# Side-chain replacements in a minibinder against nucleoside 2-deoxyribosyltransferase

The target was nucleoside 2-deoxyribosyltransferase from Chloroflexota.

Target sequence: MKVFIGGIMQGQRQDNQIDSQSYRTQITEAFQKYAPEIGIIDPWALNPNSVNYDAERARHTFHTMIRKVQEADLMIAYLPAMSMGTAMEMWEAYNAGVYIVAVSPFIHHWAIKFTANEIVSDLETLLADIENGRLPQLVRQQSLVDQPAQAD

Starting binder sequence: HSEENKAAFQSITDFVNKYIDEYDPKAKEFFEFVLAFLAEAGSFKELSKSENEAVYDVEGNKVTVKVDGDKISFIYESADGEELFELTFNKK

Folding the sequences together gives this model.
Amino acid sequence: MKVFIGGIMQGQRQDNQIDSQSYRTQITEAFQKYAPEIGIIDPWALNPNSVNYDAERARHTFHTMIRKVQEADLMIAYLPAMSMGTAMEMWEAYNAGVYIVAVSPFIHHWAIKFTANEIVSDLETLLADIENGRLPQLVRQQSLVDQPAQAD
Amino acid sequence: HSEENKAAFQSITDFVNKYIDEYDPKAKEFFEFVLAFLAEAGSFKELSKSENEAVYDVEGNKVTVKVDGDKISFIYESADGEELFELTFNKK
Repeated sequence: MKVFIGGIMQGQRQDNQIDSQSYRTQITEAFQKYAPEIGIIDPWALNPNSVNYDAERARHTFHTMIRKVQEADLMIAYLPAMSMGTAMEMWEAYNAGVYIVAVSPFIHHWAIKFTANEIVSDLETLLADIENGRLPQLVRQQSLVDQPAQAD
Repeated sequence: HSEENKAAFQSITDFVNKYIDEYDPKAKEFFEFVLAFLAEAGSFKELSKSENEAVYDVEGNKVTVKVDGDKISFIYESADGEELFELTFNKK
């Protein structure tokens, strides 16, 4: 059972400050505390932002993230502000059939509603959903759906 | 909401719609998704447009839609140079 953490890169840290990096840490620590059987896929923990930014490295990083999204049972898409980088991750999750929980105040936004299976209004609500077991149970349900089933 | 944003959004929409039906149906889905995101941009300007390439500034980031006969591509380059994404779809 795996959860992919997608969201805005370091750039949003300047406006809302500590939240752009701490949200990945807070989500990871919440799962480690309340549902440690669920693995976390955090592409930025694997590819720190202090690494080379050239076009070839960016394309390699993007392709690596695409493969990792396909391994997840559920994606958490952190969207406190609209971000094209997160949009690309959401597109790949949507195209792979991965269940998407968007964390965003933009609960009426067309593209979020088009791809996300559910929308949670803020990080605090998402963390509460990890603590109370709702989100871990959702991940377990999605891991059963991701098995080769078939039926028509 | 601004007239400039609306004109730029219409410009990219028209460019995509001119070509999109000739390409993999997944390209149409992708561009519909991306255009829904771009519709909410606070600043959206056309930088250049030719027969086979359209380039936009979206909140300081560069967005390019490019057609070369066999392929249609979406290219996003962040202002700070940290993100470069390219998705390419083949012709039918």

All structures and binding effects here are model predictions, and experiments might show otherwise.

## Mutant 1

The first replacement was V to L at position 34, in binder helix 2, where valine rested against target M84. The predicted binding call was a loss. Leucine still touched M84, but binder F33 lost target F114, suggesting that the extra bulk disturbed nearby packing. The starting design remained the parent.

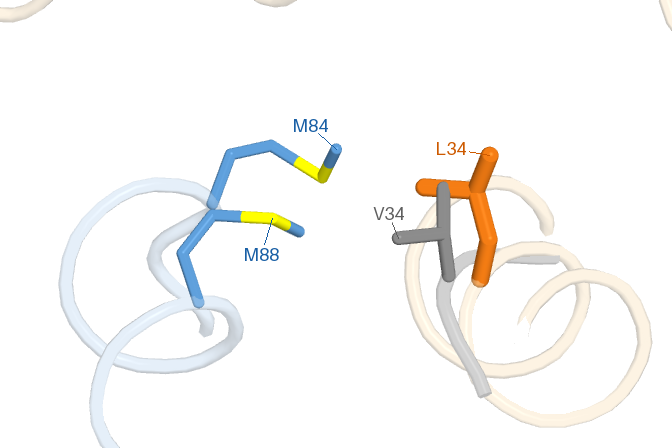
V to L at position 34, with the old side chain gray, the new one orange, and target M84 and M88 blue. Dashes in these pictures mark polar contacts in a single prediction; the discussion ignores those that don't recur across predictions.

## Mutant 2

F to Q at position 33 removed a helix 2 ring that lay against target A87, W91, F114 and T115. The replacement was predicted to disfavor binding strongly. The complex could not be modelled with confidence, probably because a polar amide cannot cover this largely nonpolar patch as phenylalanine does.

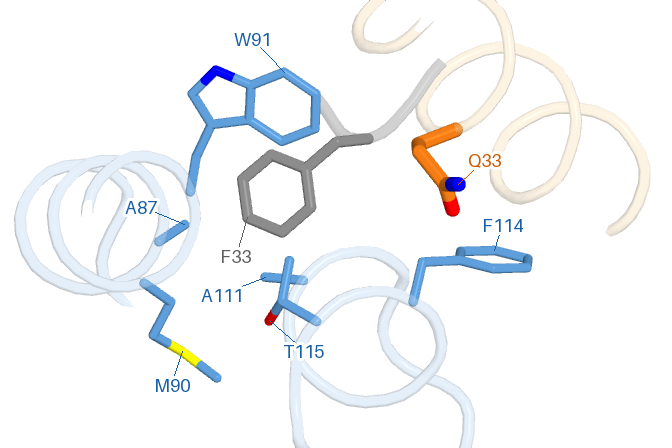
F to Q at position 33, beside target A87, W91, F114 and T115.

## Mutant 3

L to N at position 84 changed a binder loop residue that touched target A55. The modelled interaction was stronger than the parent's. Asparagine lay against target R59, and binder E83 gained a hydrogen bond to the backbone of target G85. A polar residue may have let the loop settle better. This mutant became the parent.

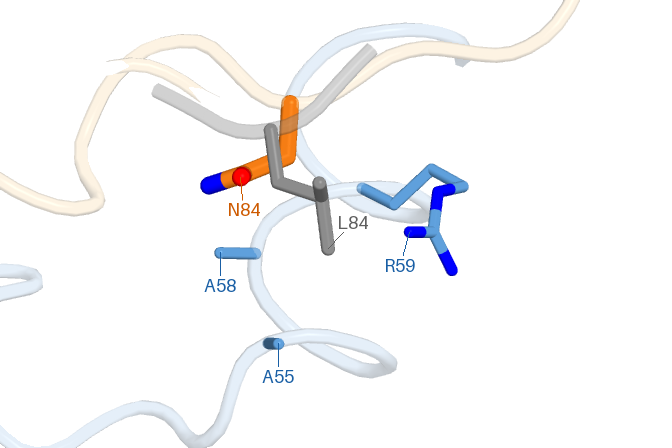
L to N at position 84, near target A55, A58 and R59.

## Mutant 4

This mutant combined F to D at position 33, E to Q at 40, E to K at 82 and E to G at 83. The old residues touched, respectively, the target's W91 patch, H109, S50, and F62 with G85. The computed call was a large loss, and no reliable binding arrangement emerged. Placing a charge on the nonpolar patch was a plausible cause, though no replacement was isolated.

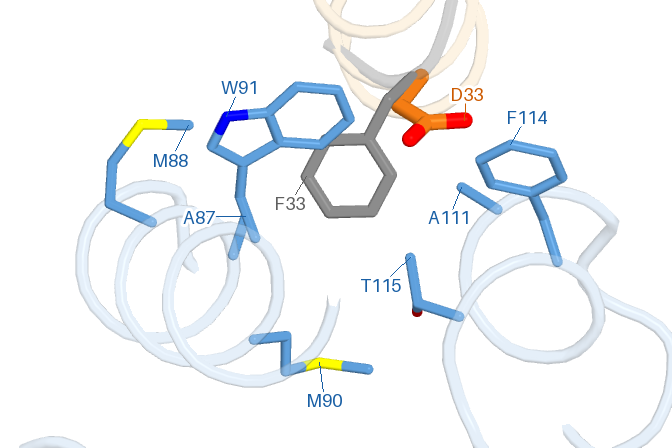
F to D at position 33, laid onto the parent's pose near target A87, W91 and T115.

## Mutant 5

L to Y at position 87 enlarged a strand 5 residue that only grazed target H63, M88 and W91. The replacement favored binding in the prediction. Tyrosine packed against these residues and hydrogen-bonded to target E92, so its ring apparently filled a gap while its hydroxyl reached a polar partner. It was carried forward.

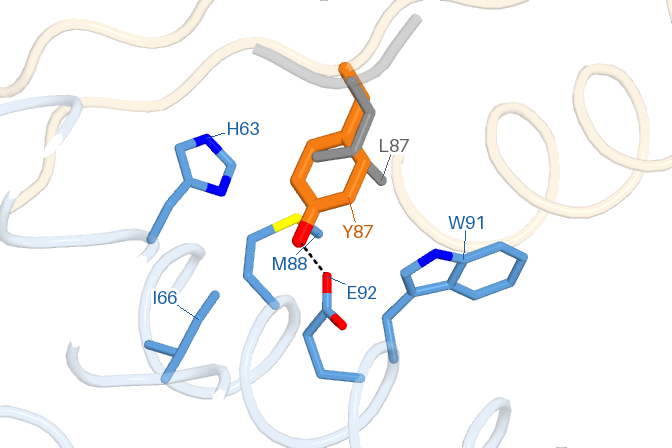
L to Y at position 87, among target H63, M88, W91 and E92.

## Mutant 6

Y to V at position 76 shortened a strand 4 side chain that leaned on target M84. The predicted interaction was weaker than the parent's. Valine made no lasting target contact, presumably because it was too short to reach the methionine.

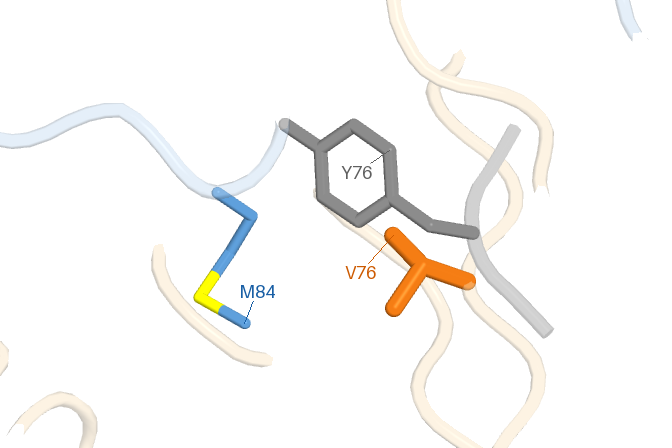
Y to V at position 76, beside target M84.

## Mutant 7

F to Y at position 30 and A to K at 36 came with E to V at 83 and N to T at 84. The old helix residues touched target M88, W91, H109 and W110, and the loop residues target F62, G85 and R59. The predicted call was a loss. Most packing survived, but hydrogen bonds from binder position 36 to target H109 and from 83 to target G85 disappeared, which may explain the decline.

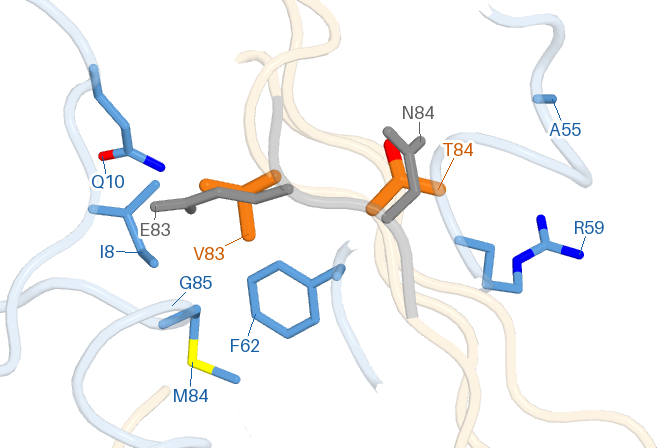
E to V at position 83 and N to T at 84, near target R59, F62 and G85.

## Mutant 8

E to L at position 32 and K to R at 49, both making little or no target contact, accompanied N to L at 84 and Y to L at 87. Asparagine had touched target R59, and tyrosine target H63, M88, W91 and E92. The set was predicted to disfavor binding greatly. Binder L84 still met R59, but L87 kept only W91. Undoing both earlier gains probably accounted for the result.

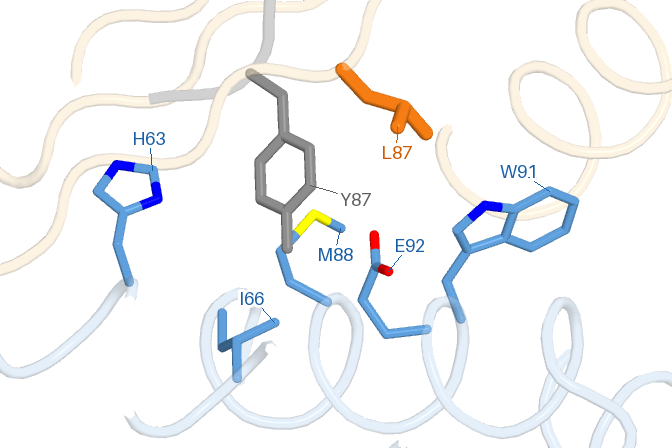
Y to L at position 87, among target H63, M88, W91 and E92.

## Mutant 9

The replacements were Y to H at position 19, E to D at 77, E to M at 82 and N to S at 84. Binder Y19 lay off the interface, E77 grazed target R59, E82 touched target V51, and N84 met R59. The computed interaction was stronger than the parent's. Aspartate formed a salt bridge with R59, serine touched target A58 and R59, and methionine spread over target Q10, W44 and S50. Charge pairing and added packing may both have helped. This mutant became the parent.

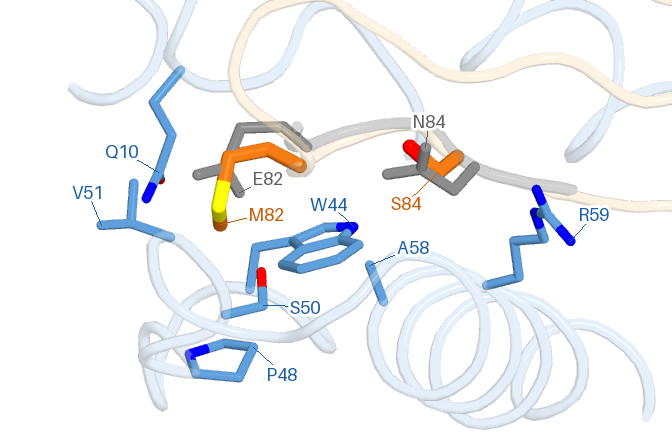
E to M at position 82 and N to S at 84, near target Q10, W44, S50, A58 and R59.

## Mutant 10

E to L at position 32 and L to Y at 38 altered residues touching target W110 and M84, while D to Q at 77 and S to M at 84 altered partners of target R59. The predicted call was a large loss. The new tyrosine and methionine kept their predecessors' partners, but the position 77 salt bridge vanished and binder V34 left target M84 and M88. Either disruption could have contributed.

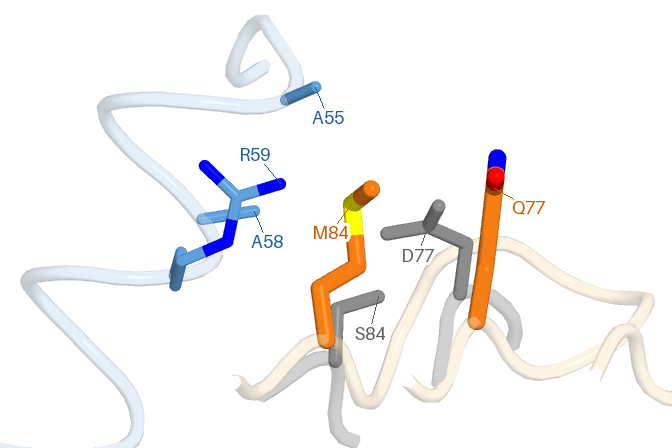
S to M at position 84 and D to Q at 77, near target A55, A58 and R59.

## Mutant 11

K to E at position 6, off the interface, joined M to I at 82, S to T at 84 and Y to V at 87, whose partners included target W44, R59 and E92, respectively. Together they disfavored modelled binding. Isoleucine moved to target M9 and V51, threonine hydrogen-bonded to R59, and valine kept only target M88. The lost tyrosine contacts likely outweighed any gains.

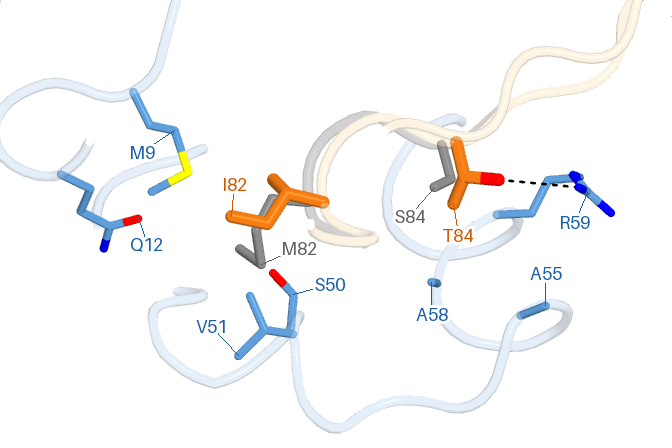
M to I at position 82 and S to T at 84, near target M9, V51 and R59.

## Mutant 12

D to E at position 80 lengthened a loop residue that brushed target G11 and V51. The predicted interaction roughly matched that of the parent, which was retained. Glutamate found no steady partner, suggesting that this position contributed little.

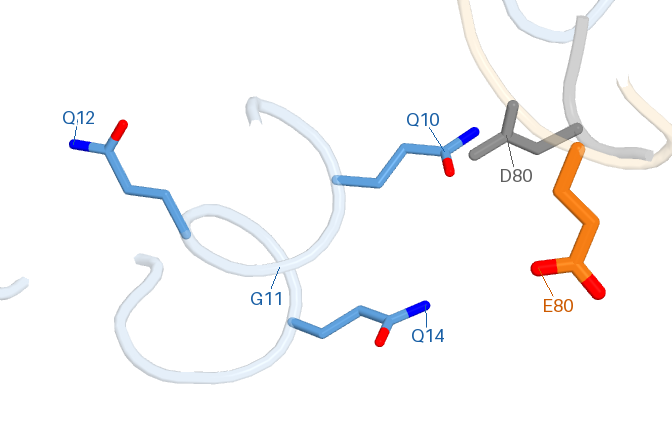
D to E at position 80, near target Q10, G11, Q12 and Q14.

## Mutant 13

This mutant carried L to R at position 38, Y to E at 76 and F to D at 85, all sites touching target M84, plus Y to F at 87, the partner of target E92. The computed call was a large loss. The binder shifted, and although its D85 hydrogen-bonded to target H63, F87 lacked the hydroxyl for E92. Charges around a nonpolar methionine were probably costly to bury.

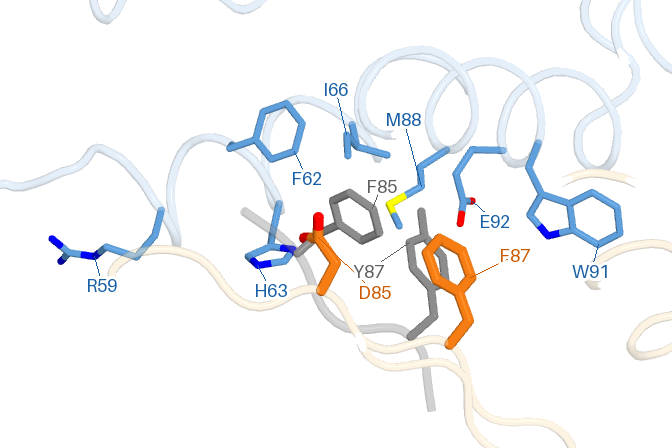
F to D at position 85 and Y to F at 87, near target F62, H63, M88 and E92.

## Mutant 14

E to L at position 29 changed a helix 2 residue lying against target W91 and F114. Its predicted influence was about neutral, and the parent was kept. Leucine touched the same rings, so glutamate's methylene groups may already have supplied enough packing.

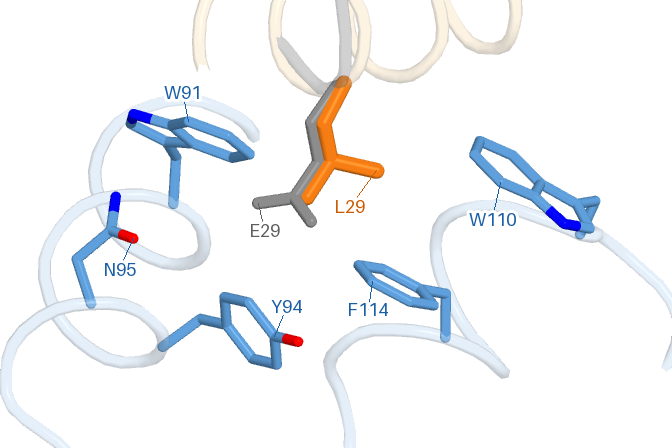
E to L at position 29, beside target W91 and F114.

## Mutant 15

A to I at position 36, G to Q at 81, S to Q at 84 and Y to H at 87 came together. Alanine had touched target H109 and W110, glycine almost nothing, serine target A58 and R59, and tyrosine target H63, M88, W91 and E92. The modelled interaction was far weaker than the parent's. Histidine kept only H63, binder Q84 lost R59, and the backbone hydrogen bond to H109 disappeared, so the damage was plausibly shared.

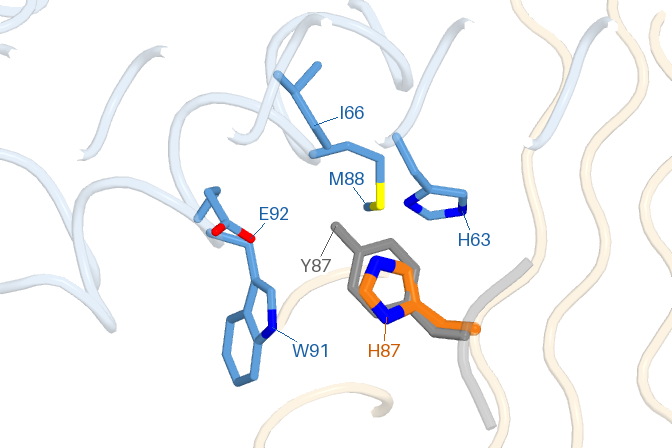
Y to H at position 87, among target H63, M88, W91 and E92.

## What the target wants

Mutant 9 was the best design, with predicted binding far better than at the start. It carried H19, D77, M82, S84 and Y87.

Final binder sequence: HSEENKAAFQSITDFVNKHIDEYDPKAKEFFEFVLAFLAEAGSFKELSKSENEAVYDVEGNKVTVKVDGDKISFIYDSADGMESFEYTFNKK

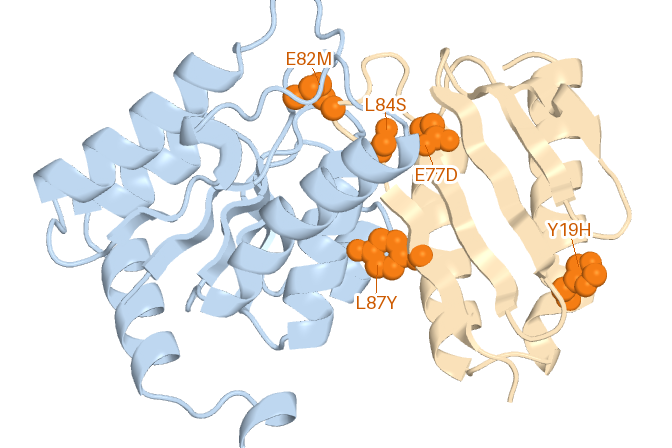
The final complex, with the target pale blue, the binder pale orange and side chains changed from the start as orange spheres.

The predictions favor a nonpolar binder face over target M84, M88 and W91, supplied by F30, F33, V34 and L38 on helix 2 and F74, Y76, F85 and Y87 on the strands. Single replacements support aromatic rings at 33 and 76, valine over leucine at 34, and tyrosine at 87, where it reaches target E92.

Near target R59, they favor a small polar residue at binder position 84. Aspartate at 77 and methionine at 82 also appear suitable, though they were favored only as part of a group. Binder positions 29 and 80 tolerated the replacements tried. The predictions argue against polar residues at 33, smaller side chains at 76 or 87 and, less directly, charges around target M84.